# Shaping a minibinder for a Geomicrobium DUF2922 protein

The target is a DUF2922 domain-containing protein from an unclassified Geomicrobium, and this sequence may be just one domain of it.

Target sequence: MTENLELRFRNSENRMSTLSIPEPAHTLTAEQLEMTMNTIIEENVFTSSGGDLATIVDARIVTRTVEPLFEATNEQ

The site spans strand residues including Arg15 to Leu19, a helix face from Gln32 to Glu43, and loops that include Val45, Phe46 and Thr47.

The binder was an 83-residue miniprotein with no reliable starting pose. Every structure and binding effect here was computed, and none was measured.

Starting sequence: SNLDYLIKAIRAIKMAKDVYKRGKKKGKSKEEMKKEMKKQFEKDYPDLAKNPKYKSYIYSIIDEIVDSDPKFGYLHIPDDDDQ

Folding the sequences together gives this model.
Amino acid sequence: MTENLELRFRNSENRMSTLSIPEPAHTLTAEQLEMTMNTIIEENVFTSSGGDLATIVDARIVTRTVEPLFEATNEQ
Amino acid sequence: SNLDYLIKAIRAIKMAKDVYKRGKKKGKSKEEMKKEMKKQFEKDYPDLAKNPKYKSYIYSIIDEIVDSDPKFGYLHIPDDDDQ
């Protein structure tokens, strides 16, 4: 089970661009996230095929879970 | 806490790009520019430099900036499809 924080932006061509951060702290507030995402836009060190990051879309935590259904156990 | 380090890393990358632009104007070699950028990073961001994970990350970005000589001076992220 893994968690990633996805910071989602729109670029200058109004397409989505996502920064993914592993294992986020659970104490993050919407205010902290919004401030951080505005700083990311202002510092302008990232780009995409659609240009610079322009606006904030959202921030979300995405959890991945693996349920094993079968495993091969052959021995040679 | 990962968010605080992300912001510092972004600012360190911007500082490294500024040092690179100055060294390129002076015609410095790639090795000389990498050395100066890493030295300035350790001077300006000692908290990041003390953390081996972030130090390794910033060093790899400095190497990429110098080796690739990116025309835009930006790190690239892929676009997502609209949701």

Each variant was made from the running best and compared with it. All changes were in the binder, and the contact partners named belong to the target.

## Asp18 to Asn, Tyr74 to Ile, Asp80 to Ile

Asp18 sat in the first helix and the other two in the tail, none with known contacts. Predicted affinity stayed about level. The pose remained unsettled, and the starting design was kept.

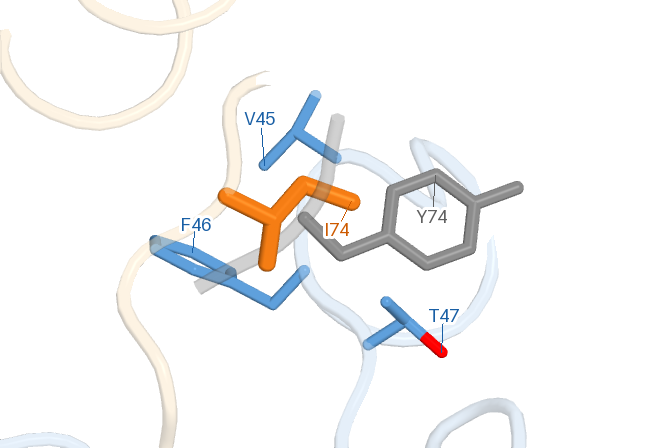
Tyr74 to Ile near target Val45, Phe46 and Thr47, with the old side chain gray, the new one orange and target residues blue. Each close-up shows one of several predicted models, with close polar atoms joined by dashes; the text goes by what most predictions agree on, which may be fewer bonds.

## Ile10 to Leu, Lys14 to Leu, Ile77 to Tyr

Two changes fell in the first helix and one in the tail, again without known partners. The variant was less likely to bind, by the model. No dependable pose emerged to explain why.

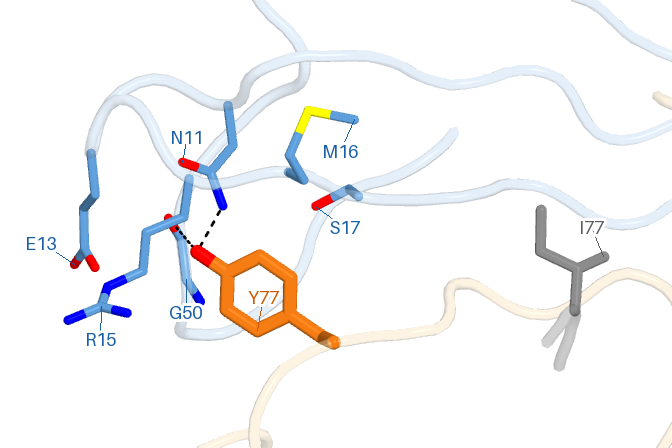
Ile77 to Tyr near target Asn11, Arg15 and Ser17.

## Ile10 to Val, Phe72 to Val, Tyr74 to Ile

These changes shrank one helix residue and two tail aromatics, whose contacts were unknown. Predicted affinity rose, giving a new running best.

A defined pose appeared. Val10 rested against target Glu43, Val45 and Phe46, Val72 met Thr47, and Ile74 formed a backbone hydrogen bond with Val45. Branched side chains favor extended backbones, which may have suited the tail, though Ile74 had brought no gain in its earlier combination.

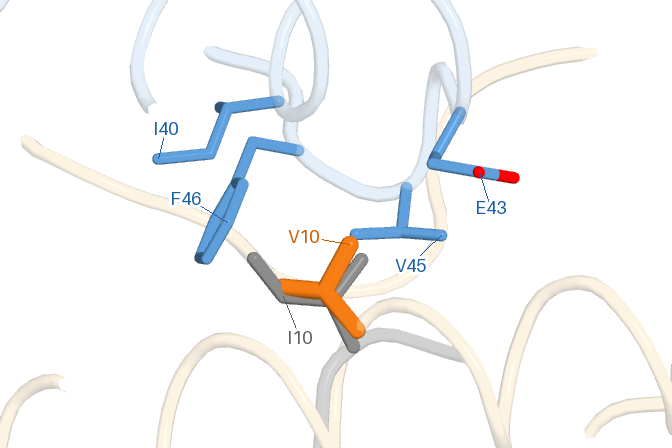
Ile10 to Val beside target Ile40, Glu43, Val45 and Phe46.

## Asn2 to Gln, Lys14 to Arg, Asp81 to Asn

In the helix, Asn2 hydrogen-bonded to the backbone of target Pro22, and Lys14 leaned on Glu43. In the tail, Asp81 formed a salt bridge with Arg15. The result was a predicted gain, and all three changes were carried forward.

Gln2 reached the backbones of target Pro22, Glu23 and Ala25, and Arg14 those of Glu42 and Glu43. Asn81 touched Arg15 without the salt bridge, while binder Arg11 gained one with Glu43. Longer hydrogen-bond donors may have secured the helix at two points.

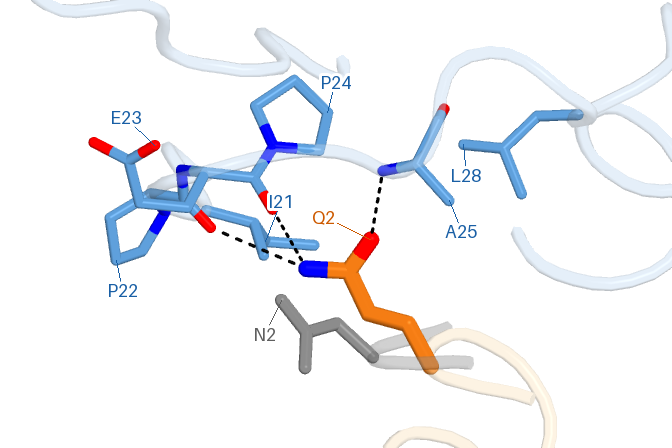
Asn2 to Gln beside target Pro22, Glu23 and Ala25.

## Leu75 to Lys

Leu75, in the tail, lay against target Phe46 and made backbone hydrogen bonds with Val45 and Thr47. With this single change, predicted affinity fell.

The pose shifted, Lys75 only grazed target Leu19, and neighboring Ile74 lost its backbone bond too. A charged side chain probably fitted this hydrophobic patch poorly.

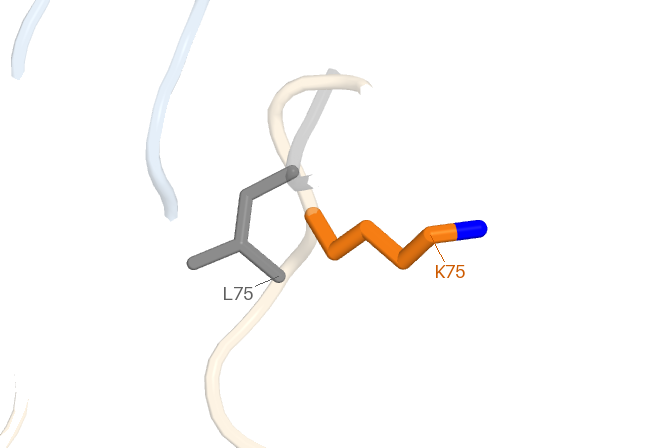
Leu75 to Lys, with no target residue close enough to draw.

## Arg11 to Val, Pro78 to His, Asp79 to Ala

Arg11, in the helix, paired with target Glu43. In the tail, Pro78's backbone bonded to Ser17 and Thr18, while Asp79 made a salt bridge with Arg15 and hydrogen bonds to Asn11 and Gly50. The model judged this variant less likely to bind.

The binder moved, Val11 scarcely reached Glu43, and neither new tail residue held a steady contact. Removing two salt bridges plausibly contributed.

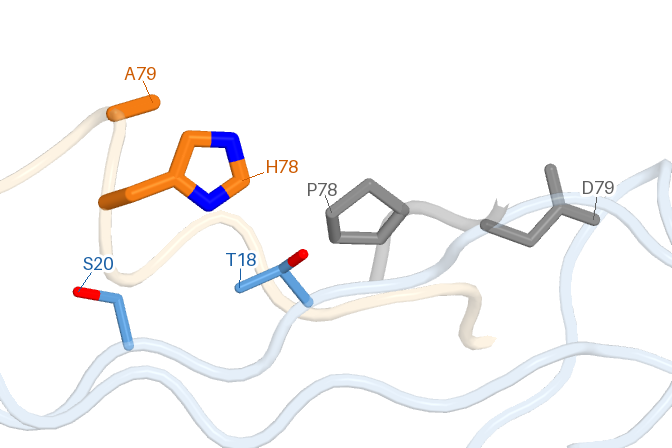
Asp79 to Ala and Pro78 to His near target Thr18 and Ser20.

## Ile7 to Val, Ile74 to Val, Pro78 to Leu

Ile7, in the helix, sat against target Thr36 and Thr39. Ile74 and Pro78 supplied backbone bonds to Val45, Ser17 and Thr18. A predicted loss followed.

In a shifted pose, all three replacements made only glancing contact. Shorter side chains may have loosened the fit, and losing proline's rigidity may have unsettled the tail.

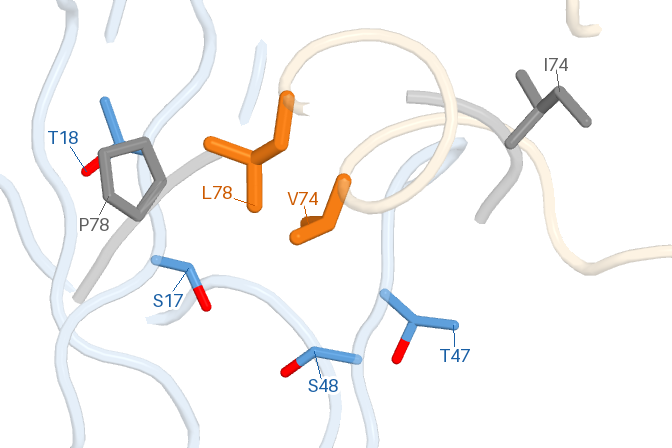
Ile74 to Val and Pro78 to Leu near target Ser17, Thr18, Thr47 and Ser48.

## Leu3 to Asp, Val10 to Ile, Asp79 to Glu

Leu3 nestled among target Leu28, Gln32, Leu33 and Thr36. Val10 touched Glu43 and Val45, and Asp79 held its network around Arg15. Predicted affinity fell steeply.

Ile10 added contacts and Glu79 kept the salt bridge, but Asp3 left its patch for target Ala25, and binder Gln2 lost two hydrogen bonds. A charge in leucine's greasy seat was the likeliest cause, though it was not tested alone.

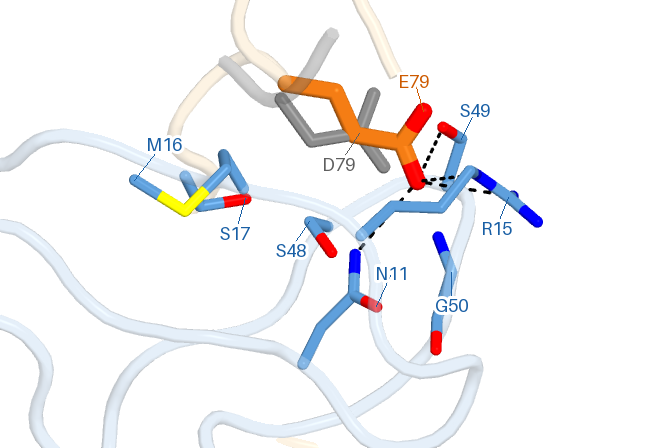
Asp79 to Glu beside target Asn11, Arg15, Ser49 and Gly50.

## Gly73 to Asn

Gly73, in the tail, skimmed the target loop from Asn44 to Thr47, and Asp52. The change brought a predicted loss.

Asn73 pressed against target Asn44, Val45 and Phe46 and hydrogen-bonded to Asp52. However, binder Arg14 lost contacts with Glu42 and Glu43, and Val72 left Thr47. The added side chain seemed to cost more nearby than it earned.

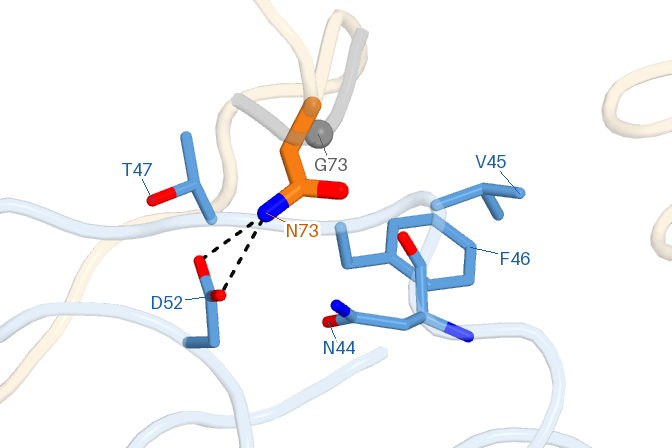
Gly73 to Asn beside target Asn44, Val45, Phe46 and Asp52.

## Gln2 to Asn, Ile74 to Tyr, Asn81 to Asp

Three starting residues returned. Gln2 had bonded to three target backbone positions, Ile74 to Val45, and Asn81 had touched Arg15. Binding became less likely, by the model.

Asn2 found no steady partner, perhaps for lack of reach. Tyr74 lay on target Thr47 without the Val45 bond, and Asp81 touched Arg15 without restoring the salt bridge.

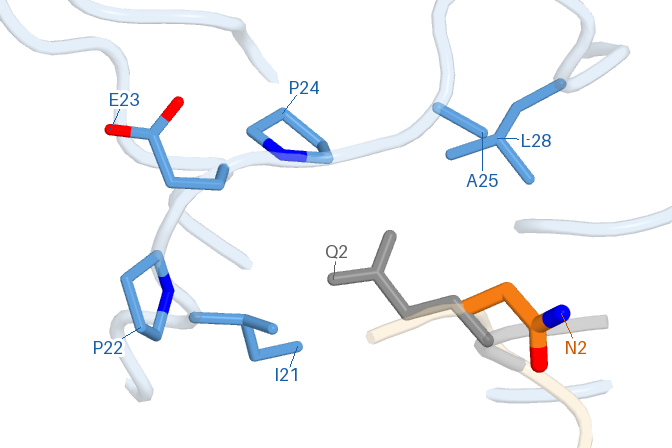
Gln2 to Asn beside target Pro22, Glu23 and Ala25.

## Gly73 to Lys

The glycine that brushed the target's Val45 loop now took a long, charged side chain. Predicted affinity dropped.

Lys73 met target Thr47, but binder Val72 lost that contact and Ile74 lost its backbone bond. With the asparagine result, this suggested that the tail needed glycine's small size or flexibility here.

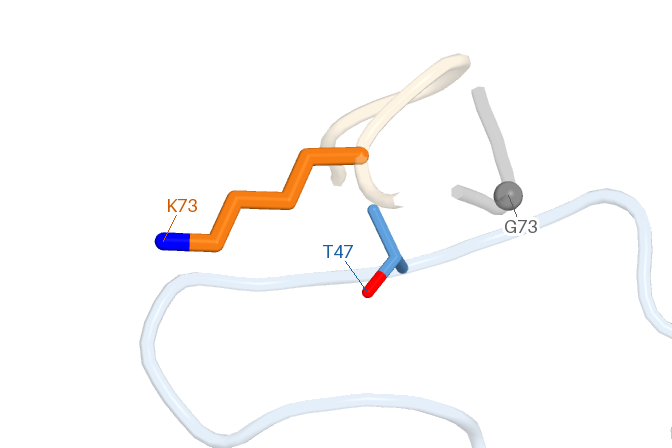
Gly73 to Lys beside target Thr47.

## Gln2 to Asn, Leu75 to Phe, Ile77 to Pro

Gln2 held the target backbone around Glu23, and Leu75 lay on Phe46. Ile77 contacted Leu19, Phe46 and Leu53 and made a backbone bond with Thr47. The predicted loss was large.

No reliable pose remained. Proline lacks a backbone amide hydrogen and may have broken the tail's pairing, although the other changes could share the blame.

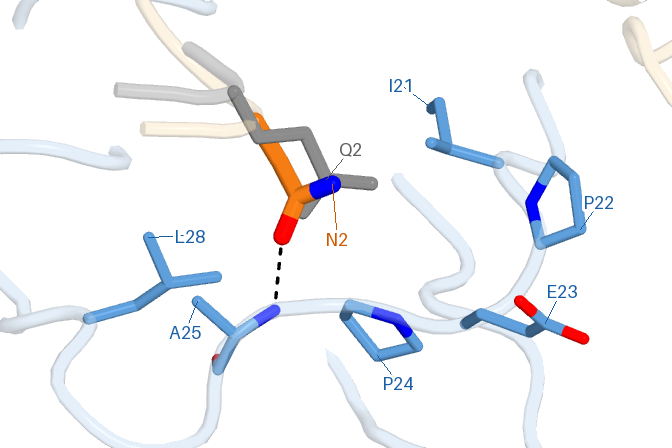
Gln2 to Asn near target Pro22, Pro24 and Ala25.

## Gln2 to Glu, Leu75 to Phe, Asp79 to Asn

The old residues engaged the target's Pro22 region, Val45 loop and Arg15, respectively. This variant was far less likely to bind, by the model.

The pose moved. Glu2 kept only the bond to target Ala25, Phe75 touched Phe46 without backbone pairing, and Asn79 drifted toward Pro22 and Glu23. Losing a side-chain donor at position 2 and a charge at 79 may both have mattered.

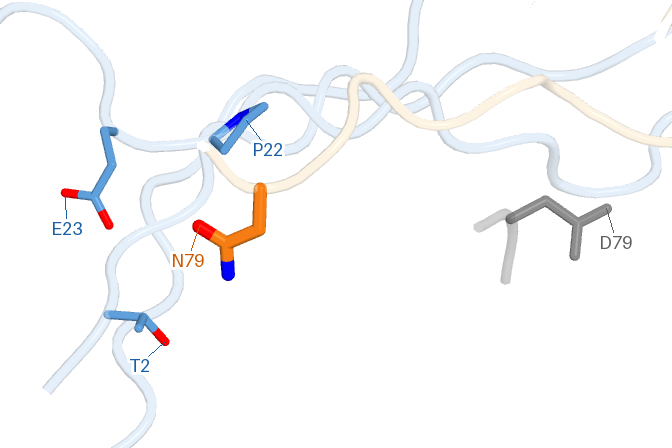
Asp79 to Asn near target Thr2, Pro22 and Glu23.

## Asp47 to Glu, Ser68 to Thr, His76 to Lys

Binder Asp47 and Ser68, in the third and fourth helices, had no steady partners. His76, in the tail, touched target Thr47 and Ser48. Predicted affinity rose, and this became the running best.

Glu47 and Thr68 likewise made no steady contact. Lys76 kept only target Thr47, Leu75 added packing against Val45, and Pro78 lost its Thr18 bond. These small differences did not clearly explain the gain.

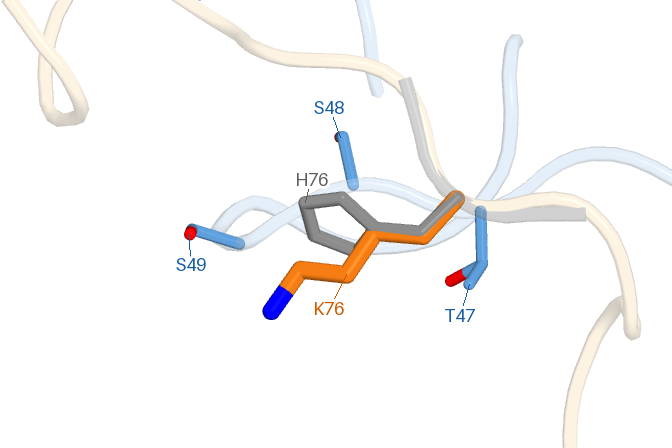
His76 to Lys beside target Thr47, Ser48 and Ser49.

## Leu6 to Thr, Leu75 to Ala, Asp80 to Leu

Leu6, in the helix, lightly touched target Leu7, Ile21, Thr36 and Ile40. Leu75 covered Val45 and Phe46, and Asp80, in the tail, hydrogen-bonded to Met16's backbone. Predicted affinity fell sharply.

The binder shifted, leaving Thr6 without a steady partner and Ala75 and Leu80 with faint contacts. Ile74 and Ile77 also lost backbone bonds. Alanine was probably too small to anchor the tail, though all three positions lost their hold.

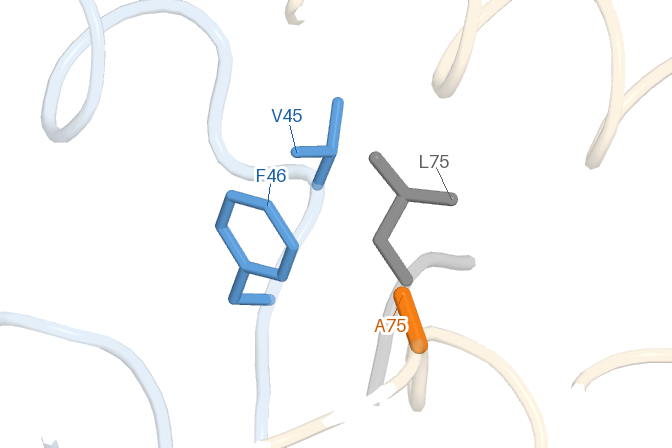
Leu75 to Ala beside target Val45 and Phe46.

## Leu3 to Phe, Lys17 to Leu, Lys76 to Val

Leu3 occupied the patch by target Leu28 and Leu33. Lys17, in the same helix, grazed Asn44, and Lys76 rested on Thr47. The outcome was a large predicted loss.

The model found no trustworthy pose. Phenylalanine may have been too bulky for leucine's place, but the three effects could not be separated.

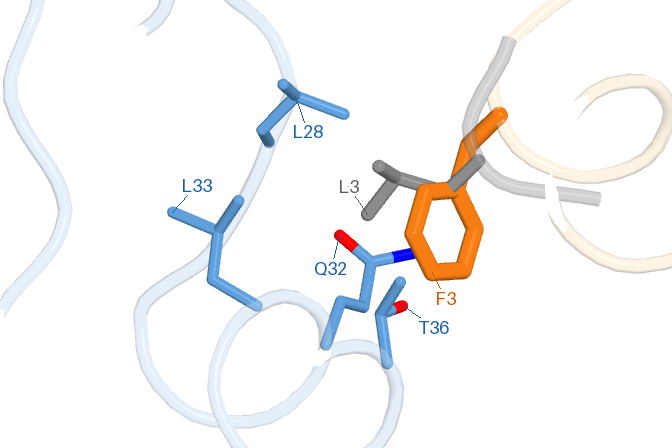
Leu3 to Phe near target Leu28, Gln32, Leu33 and Thr36.

## Arg14 to Asn, Ile77 to Met, Asn81 to Gln

Arg14 held target Glu43 through a salt bridge and a bond to its backbone. Ile77 lay among Leu19, Phe46 and Leu53, and Asn81 touched Arg15. By the model, binding became much less likely.

Asn14 made a hydrogen bond to Glu43 but no salt bridge. Met77 spread onto target Ser17 and Thr18, while Gln81 lost contact and binder Asp79 let go of Asn11. Methionine's wider reach may have displaced the polar residues beyond it.

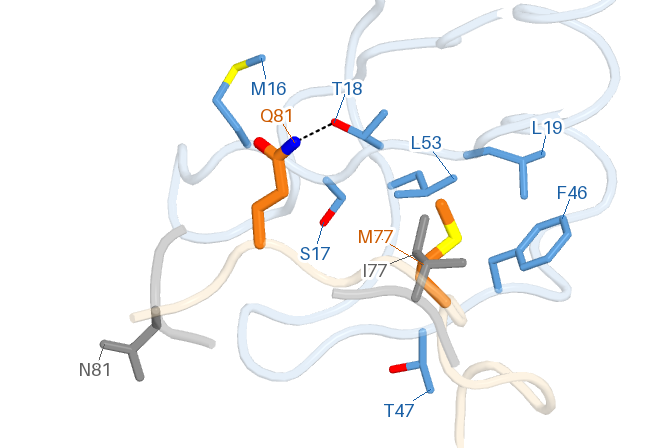
Ile77 to Met and Asn81 to Gln near target Ser17, Thr18, Leu19 and Phe46.

## Lys17 to Leu

Lys17, at the interface's edge beside target Asn44, was now changed alone. The result was a predicted gain, and the change was kept.

Leu17 only brushed target Val45, while binder Arg14 gained a bond to Asn44's backbone and lost its Glu43 salt bridge. Leucine may have suited the nonpolar surroundings, though the contacts explained little. Its earlier loss therefore probably arose from the accompanying changes or their combination.

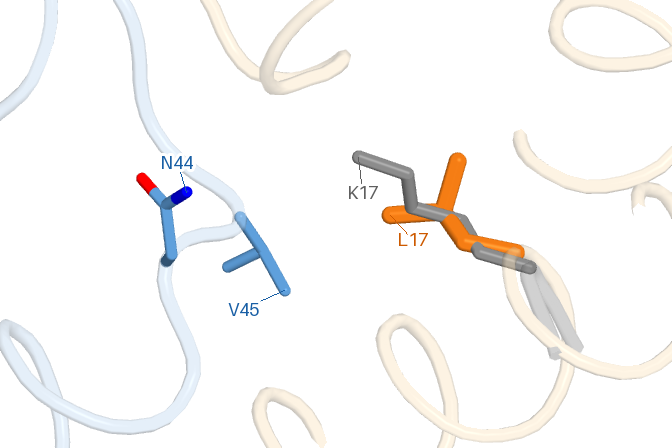
Lys17 to Leu beside target Asn44 and Val45.

## The resulting design

That variant was the overall best, with a confidently modelled interface and a large predicted gain over the start. It carried ten changes: Gln2, Val10, Arg14, Leu17, Glu47, Thr68, Val72, Ile74, Lys76 and Asn81.

Final sequence: SQLDYLIKAVRAIRMALDVYKRGKKKGKSKEEMKKEMKKQFEKDYPELAKNPKYKSYIYSIIDEIVDTDPKVGILKIPDDNDQ

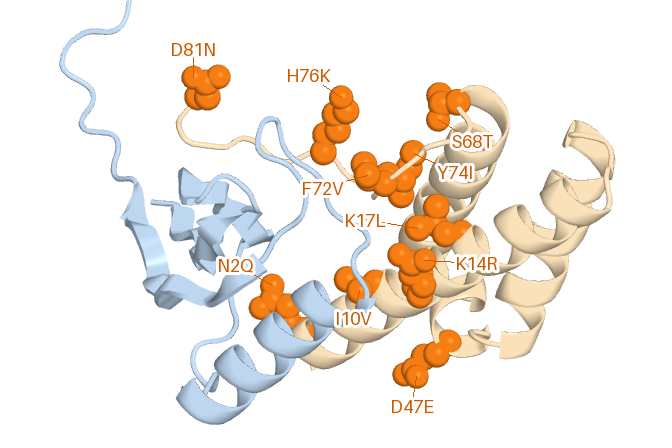
The final complex, with the target pale blue, the binder pale orange and side chains that differ from the start as orange spheres.

## What this target wants from a binder

The predictions favored a helix and an extended tail working together. In the helix, they favored a long neutral donor, Gln2, for the target's Pro22 to Ala25 backbone, and aliphatic Leu3, Ile7 and Val10 along the surface from Leu28 to Val45. Arg11 and Arg14 suited target Glu43, and leucine beat lysine at binder position 17.

In the tail, they favored glycine at 73, then backbone pairing from Ile74 to Ile77 with target Val45 and Thr47. Leu75 and Ile77 supplied medium-sized hydrophobic side chains around Phe46. Pro78 and Asp80 followed the target's Met16 to Thr18 strand, with acidic Asp79 facing Arg15.

The clearest things to avoid, each tested alone, were lysine at 75 and asparagine or lysine at 73. Combined changes also argued against charge or bulk at 3, resizing Leu75, proline at 77 and neutralizing Asp79. Extra contacts at one position often came with a predicted loss when neighboring residues lost theirs.